# Designing a nanobody against EthD

The target is the ethyl tert-butyl ether degradation protein EthD from Sphingobium: MKEYVYVVHTRPLPGREDDFNKWYSDEHLADVVALPGFVAAQRYRIADPADPKSPERIYLSTYTMRTDDPQAALDHMHKLVASGEMHVTDAVEVSDAVAHLYEVITPVVTAD

The starting nanobody, numbered sequentially rather than by an antibody scheme: QVQLQESGGGLVQAGGSLRLSCAASGRISSDYIYGWFRQAPGTEREFVAAIFGSNLDAYYADSVKGRFTISIDKAKNTVYLQMNSLKPEDTAVYYCAAFRRITGVGGPLYWGQGTQVTVSS

All structures and binding effects here are computed, so experiments could tell a different story.

## The binder loops and the target helix

What happens when I33→P in CDR1 is paired with G106→R in CDR3? Binder I33 rests against target H78, while G106 grazes target V81 and V88.

Predicted binding is weaker, and the starting design stays. The variant cannot be placed reliably. Proline may distort CDR1, or arginine may crowd the space around CDR3.

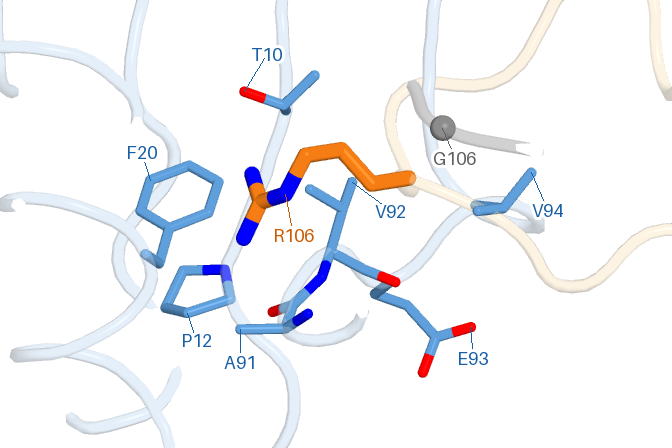
G106→R is overlaid on the starting pose near target F20, V92 and V94, with the old side chain gray, the new one orange and target residues blue. Throughout, dashed lines are the polar contacts of just the one model drawn; the discussion ignores those that don't recur across predictions.

How do S54→Y and Y59→M in CDR2 fare? Binder S54 has no steady partner, and Y59 lies against target K79 and A82.

The pair is expected to help and is carried forward. Y54 packs against target D75 and hydrogen-bonds to it, while M59 keeps only K79. Binder R100 also gains hydrogen bonds to the target backbone at V94 and A97. Tyrosine's longer reach at 54 is a plausible cause, though neither substitution is tested alone.

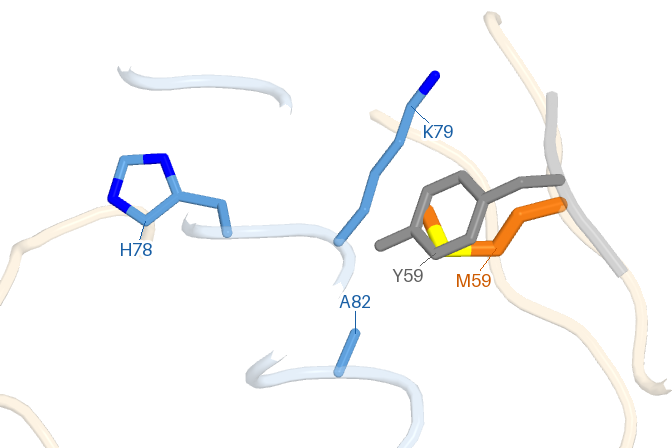
Y59→M is shown beside target H78, K79 and A82.

## CDR3 and the target's aromatic residues

What follows from D57→Y in CDR2 with T103→Y and G104→R in CDR3? Binder D57 forms a salt bridge with target K79, T103 touches target Y6, H28, Y63 and M77, and G104's backbone hydrogen-bonds to target H28.

By the model, this variant is far less likely to bind, and it is dropped. No dependable complex emerges. Losing the salt bridge and adding bulk to CDR3 could both contribute.

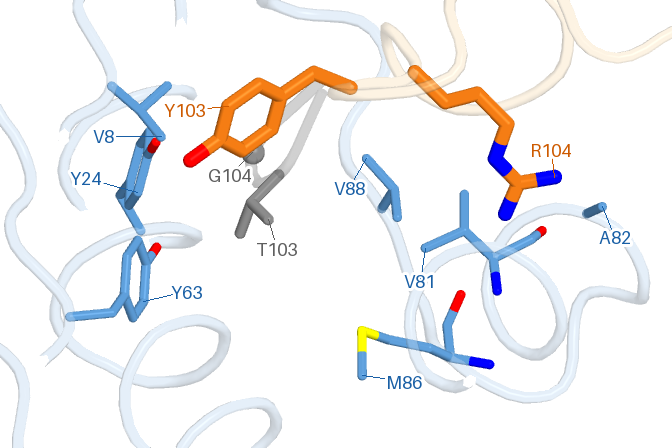
T103→Y and G104→R are overlaid on the earlier pose near target V8, Y24 and Y63.

What about reversing one substitution, M59→Y, and adding I102→T and G104→D in CDR3? Binder M59 touches target K79, and I102 lies along target A97, V98 and A99. The backbones of I102 and G104 hydrogen-bond to target H28 in the case of G104 and H78 in the case of I102.

Predicted binding is much stronger, making this the best design so far. The pose shifts. D104 keeps the backbone bond, nestles against target V8, Y63 and M77, and hydrogen-bonds to target Y24, H28 and Y63. T102 now leans on target H78, Y59 touches K79, and binder V105 reaches target T10 and W23. A short carboxylate probably suits this cluster of hydrogen-bond donors, although the substitutions share the credit.

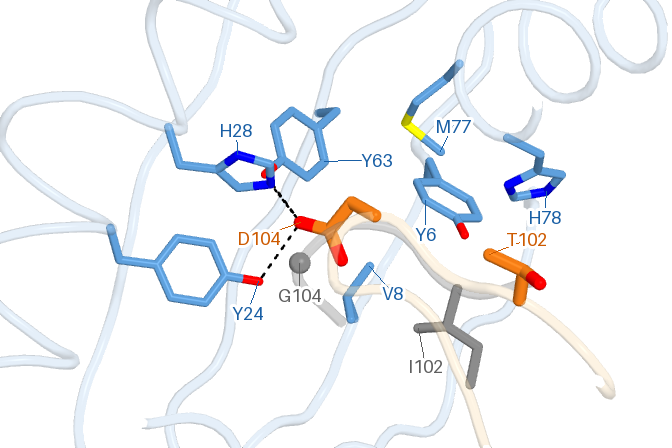
G104→D and I102→T appear among target Y24, H28, Y63 and H78.

How does the design respond to N55→I in CDR2 with T102→R, D104→R and P108→L in CDR3? Binder N55 brushes target D75, T102 contacts target H78, D104 holds its hydrogen-bond network, and P108 rests on target S95.

The set is predicted to be strongly deleterious and is discarded. The model finds no convincing placement. Arginine is long and positive, so it probably cannot stand in for aspartate as an acceptor.

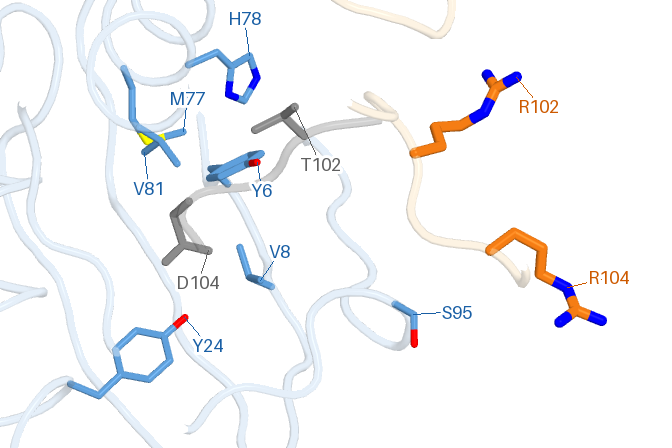
D104→R and T102→R are overlaid on the earlier pose near target Y6, Y24 and H78.

## Around target H78

What is the effect of G53→A in CDR2 with R101→L and G106→D in CDR3? Neither binder G53 nor R101 has a steady target contact at this point, and G106 skims target V81.

This step is expected to hurt and is not kept. L101 settles against target H78, but binder T102 loses its packing and backbone bond there. A53 remains without a partner, and D106 only brushes target H78 and V81. The new charge may sit near the interface without a hydrogen bond to compensate.

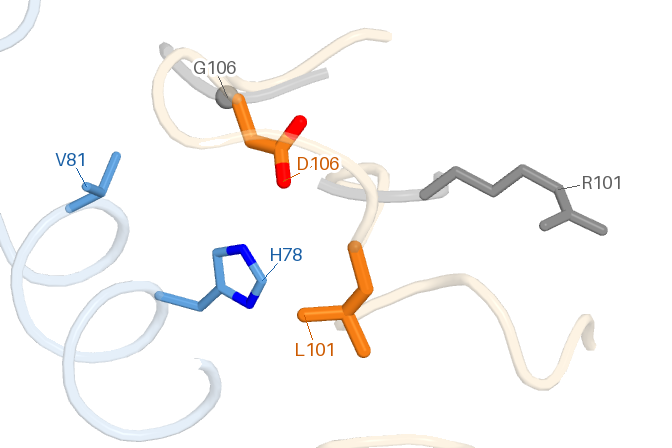
G106→D and R101→L are shown with target H78 and V81.

What if G106→D comes instead with S30→D in CDR1 and F99→V and T103→S in CDR3? Binder G106 still skims target V81, S30 has no steady contact, F99 touches target A82, and T103 meets target A97 and A99.

The combination is expected to enhance affinity and becomes the best design so far. This time D106 packs against target H78 and hydrogen-bonds to it, and binder I33 and R101 also reach H78. V99 and S103 touch the target only lightly, and D30 has no steady partner. The smaller side chains may let CDR3 settle so that D106 can make its bond.

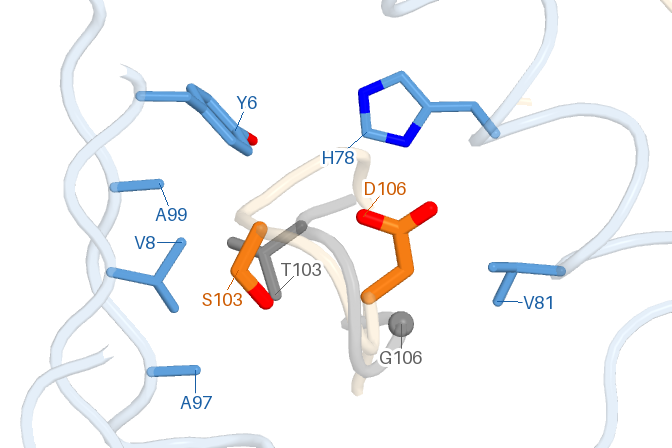
T103→S and G106→D appear near target H78, A97 and A99.

How do V99→F, S103→T and V105→I play out in CDR3? Binder V99 grazes target A82, S103 sits loosely among target residues including V8, H78 and A99, and V105 packs against target W23, V88 and V92.

Predicted binding is much weaker, so none is retained. F99 regains target A82, T103 presses on target V8 and A97 through A99, and I105 reaches target Y24, V94 and A97. Yet binder D106 loses its hold on target H78. The added bulk may displace the loop, costing more than the new packing returns.

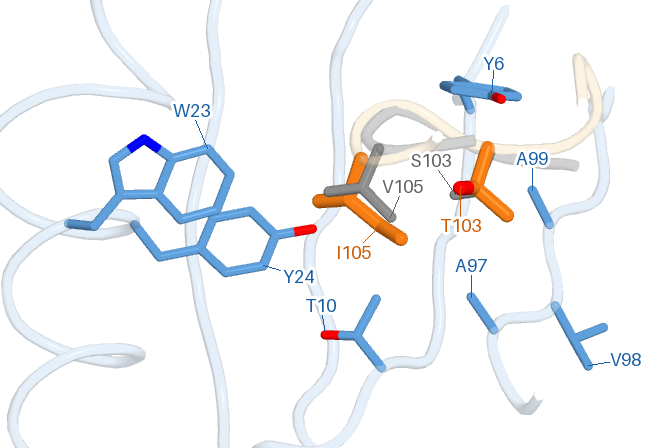
V105→I and S103→T are shown with target W23, Y24, A97 and A99.

What comes of F52→Y in CDR2 with V99→Y, D106→Q and G107→S in CDR3? Binder F52 lies across target D75, H78 and K79, and D106 bonds to H78. V99 and G107 just reach target A82 and V94, respectively.

The variant is far less likely to bind, by the model, and is set aside. Its geometry is too uncertain to read. Crowding by the tyrosines or loss of the carboxylate at 106 may be responsible.

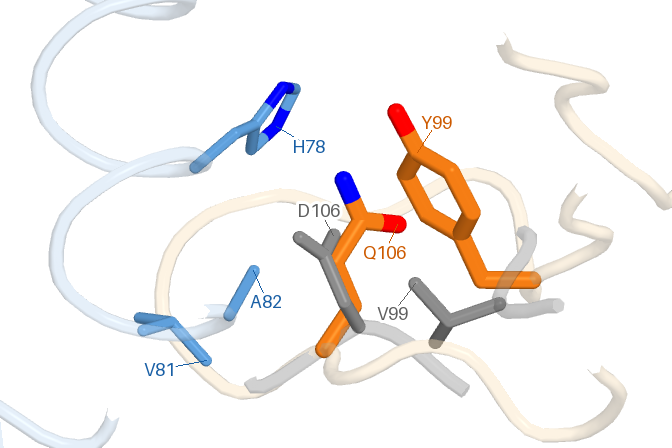
D106→Q and V99→Y appear beside target H78, V81 and A82.

## The helix face and the aromatic pocket

How does Y54→R with D104→A compare? Binder Y54 touches target Q71 and bonds to D75, while D104 bonds to target Y24, H28 and Y63.

The pair is expected to reduce affinity sharply and is rejected. No trustworthy pose results. Alanine cannot make aspartate's side-chain hydrogen bonds, a likely cost, though losing the ring at 54 may matter too.

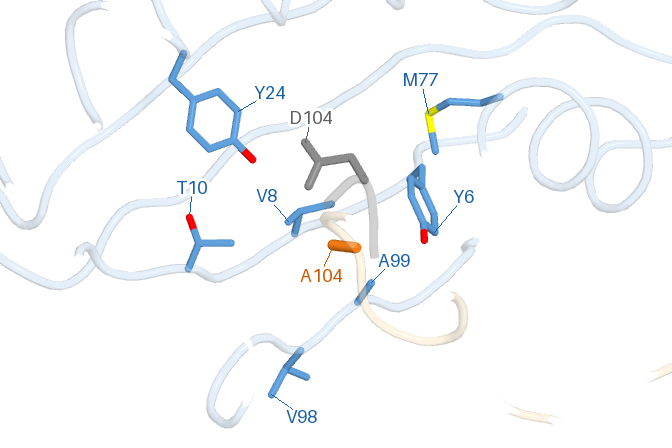
D104→A is shown among target V8, Y24 and M77.

What do G53→A and R101→L do in the present background? Binder G53 still lacks a steady contact, but R101 now rests on target H78.

They are predicted to be beneficial, and both are carried forward. L101 keeps the H78 contact, A53 gains none, and binder framework residue F37 reaches target S83. Leucine may offer similar packing with less flexibility, but the contacts explain little. The earlier variant with this pair lacks only D30, V99 and S103, which suggests that the surrounding sequence matters.

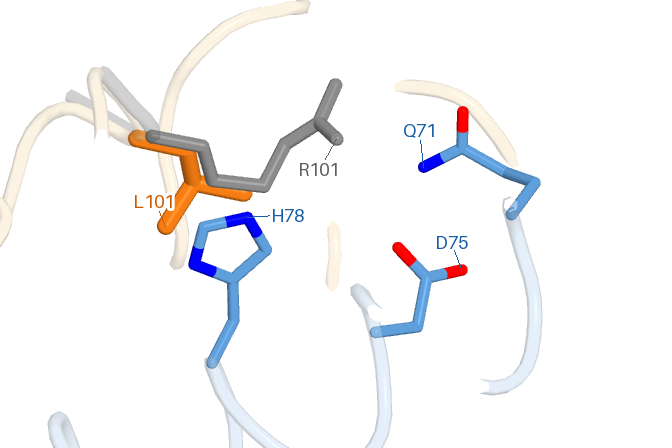
R101→L appears next to target Q71, D75 and H78.

Where do I33→S in CDR1 and N55→I in CDR2 lead? Binder I33 touches target H78 and A82, and N55 brushes target D75.

Predicted binding falls steeply, and the best design so far stands. The model cannot settle on a complex. Serine may be too small and polar to replace isoleucine against the helix, although its effect is not separated from that of I55.

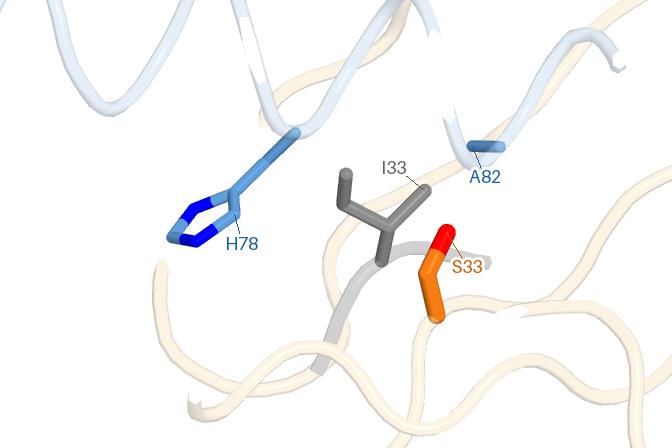
I33→S is shown with target H78 and A82.

What results from F52→L in CDR2 plus T102→S, S103→T and G107→L in CDR3? Binder F52 spans target D75, H78 and K79. T102 and S103 lightly touch the target around Y6 and A99, and G107 skims target V94.

This step is expected to hurt greatly and is dropped. L52 no longer reaches target H78. S102's backbone bonds to target Y6, T103 presses on target V8 and A97 through A99, and L107 meets target V88. As in the earlier step with S103→T, binder D106 loses its hydrogen bond to target H78, hinting that threonine's extra methyl group repositions the loop.

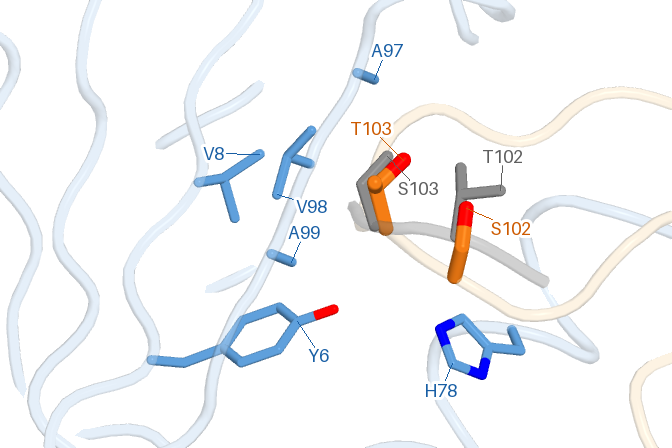
S103→T and T102→S appear near target Y6, H78 and A99.

How do D104→G and P108→Y affect CDR3? Binder D104 sits in the pocket lined by target Y24, H28 and Y63, while P108 grazes target V94.

The model makes binding far less likely, so neither is kept. G104 only brushes target Y6, V8 and A99, and Y108 scarcely reaches target A82. Binder V105 also loses target V88. The missing hydrogen-bond network is the likeliest explanation.

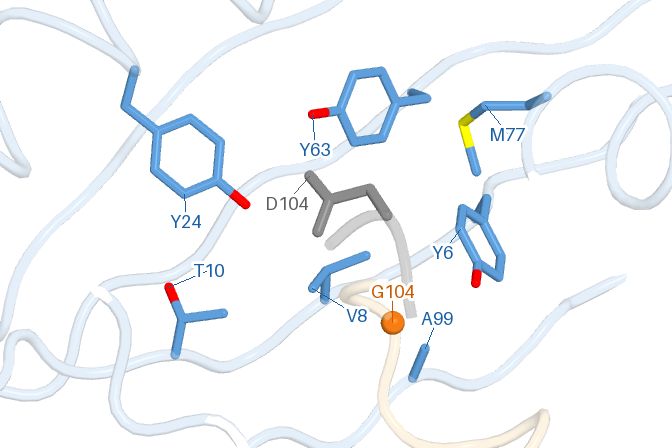
D104→G is shown among target V8, Y24, Y63 and M77.

## CDR2 and CDR3 across the site

What happens with Y59→E in CDR2 and T102→I and S103→R in CDR3? Binder Y59 lies on target K79 and bonds to its backbone, while T102 and S103 sit loosely near target Y6 and A99.

The set is predicted to be highly deleterious and is left behind. No reliable structure is available. Arginine may not fit at 103, and glutamate, despite the nearby lysine, may not replace tyrosine's packing.

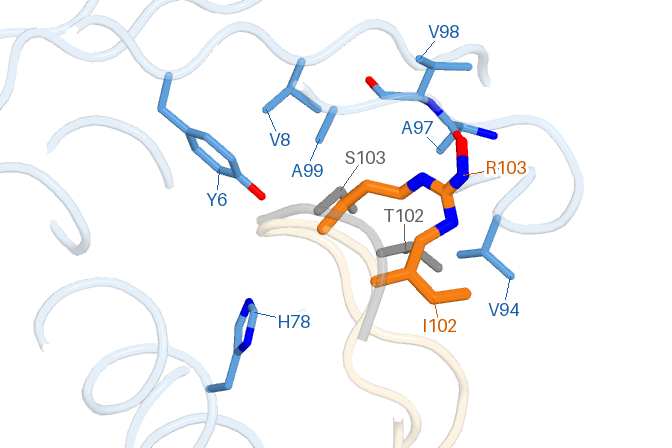
S103→R and T102→I appear near target Y6, H78, A97 and A99.

How does the binder fare with F52→P and Y59→R in CDR2 and L101→F and D106→S in CDR3? Its F52, L101 and D106 all touch target H78, and Y59 holds target K79.

Predicted binding is far weaker, and the substitutions are discarded. With no clear pose, the cause is uncertain, but much of the surface facing the target helix changes at once. R59 might also repel target K79.

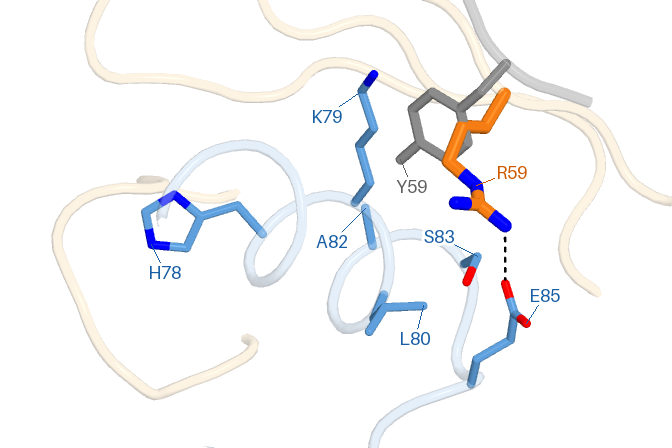
Y59→R is shown beside target K79, A82 and E85.

What does I33→V do together with D104→G? Binder I33 rests on target H78 and A82, and D104 bonds to target Y24, H28 and Y63.

A large loss of affinity is expected, so the design stays as it is. The variant has no dependable placement. Removing the whole aspartate side chain probably matters more than shortening isoleucine by a carbon.

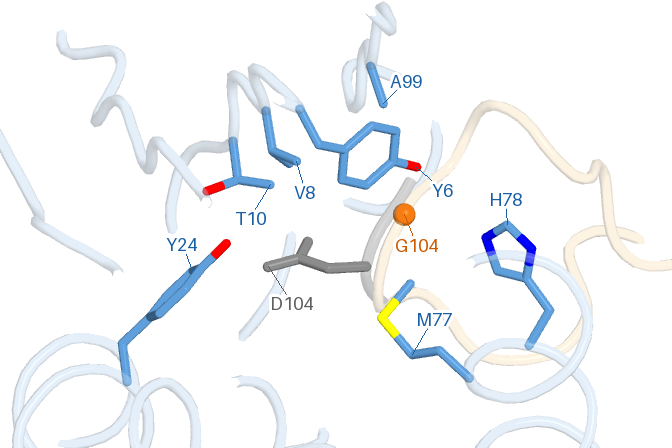
D104→G appears with target Y24, M77 and H78.

And if D104→G is paired with T102→V? Binder D104 occupies the aromatic pocket, while T102 skims target Y6 and A97 through A99.

This pair is also expected to hurt badly and is not adopted. V102 packs against target A97, binder R100 gains a bond to the backbone of target V94, and G104 retains only its backbone bond to target H28. The new contacts apparently cannot make up for the carboxylate.

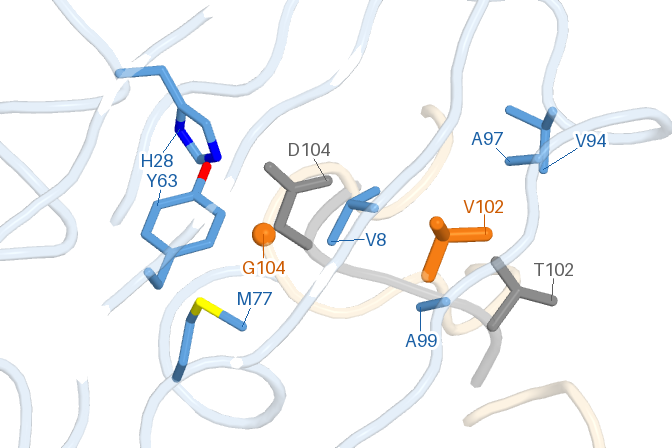
D104→G and T102→V are shown near target H28, Y63 and A97.

What is the effect of D57→Y in CDR2 with G107→E in CDR3? Binder D57 pairs with target K79, and G107 brushes target V94.

By the model, the variant is much less likely to bind, and it is dropped. Its pose is unresolved. Tyrosine cannot form the salt bridge, and CDR3 may need glycine's small size or flexibility at 107.

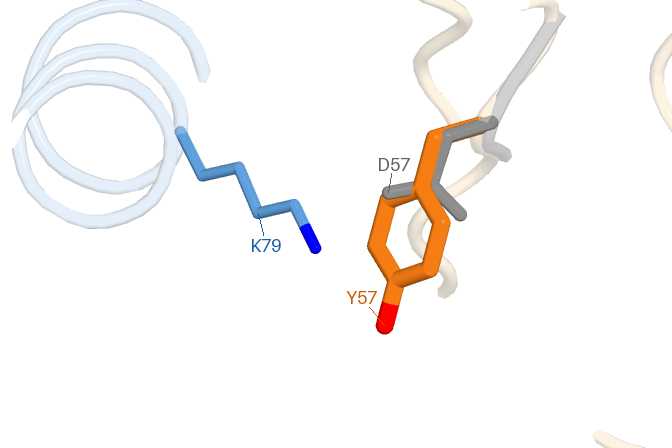
D57→Y is overlaid on the earlier pose beside target K79.

## What EthD wants from a binder

The best design overall carries S30→D, G53→A, S54→Y, F99→V, R101→L, I102→T, T103→S, G104→D and G106→D. Its interface is confidently modelled, and its predicted binding is far stronger than that of the starting design.

Its sequence is: QVQLQESGGGLVQAGGSLRLSCAASGRISDDYIYGWFRQAPGTEREFVAAIFAYNLDAYYADSVKGRFTISIDKAKNTVYLQMNSLKPEDTAVYYCAAVRLTSDVDGPLYWGQGTQVTVSS

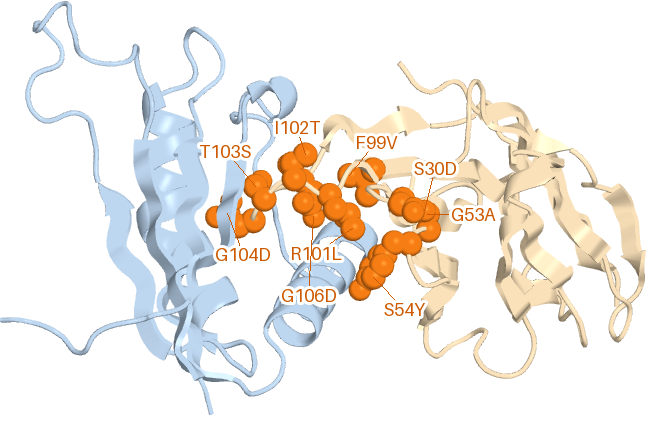
The final complex shows the target in pale blue and the binder in pale orange, with side chains that differ from the start as orange spheres.

The predictions favor aspartate at binder position 104, hydrogen-bonding to target Y24, H28 and Y63. Every variant that replaces it has much weaker predicted binding, though each carries other substitutions too. Around it they favor a small serine at 103, valine at 105 against target W23, V88 and V92, and aspartate at 106 bonding to target H78.

Along the target helix, they favor hydrophobic binder residues I33, F52 and L101 around H78. Binder Y54 bonds to target D75, binder D57 and Y59 hold target K79, and framework F37 and F47 rest on target S83.

The predictions argue against arginine at positions 102 to 104, trading away the acid at 57, and replacing I33, F52 or G107, though all of this evidence comes from combined substitutions. They also disfavor extra CDR3 packing that comes at the expense of the hydrogen bonds made by D104 or D106.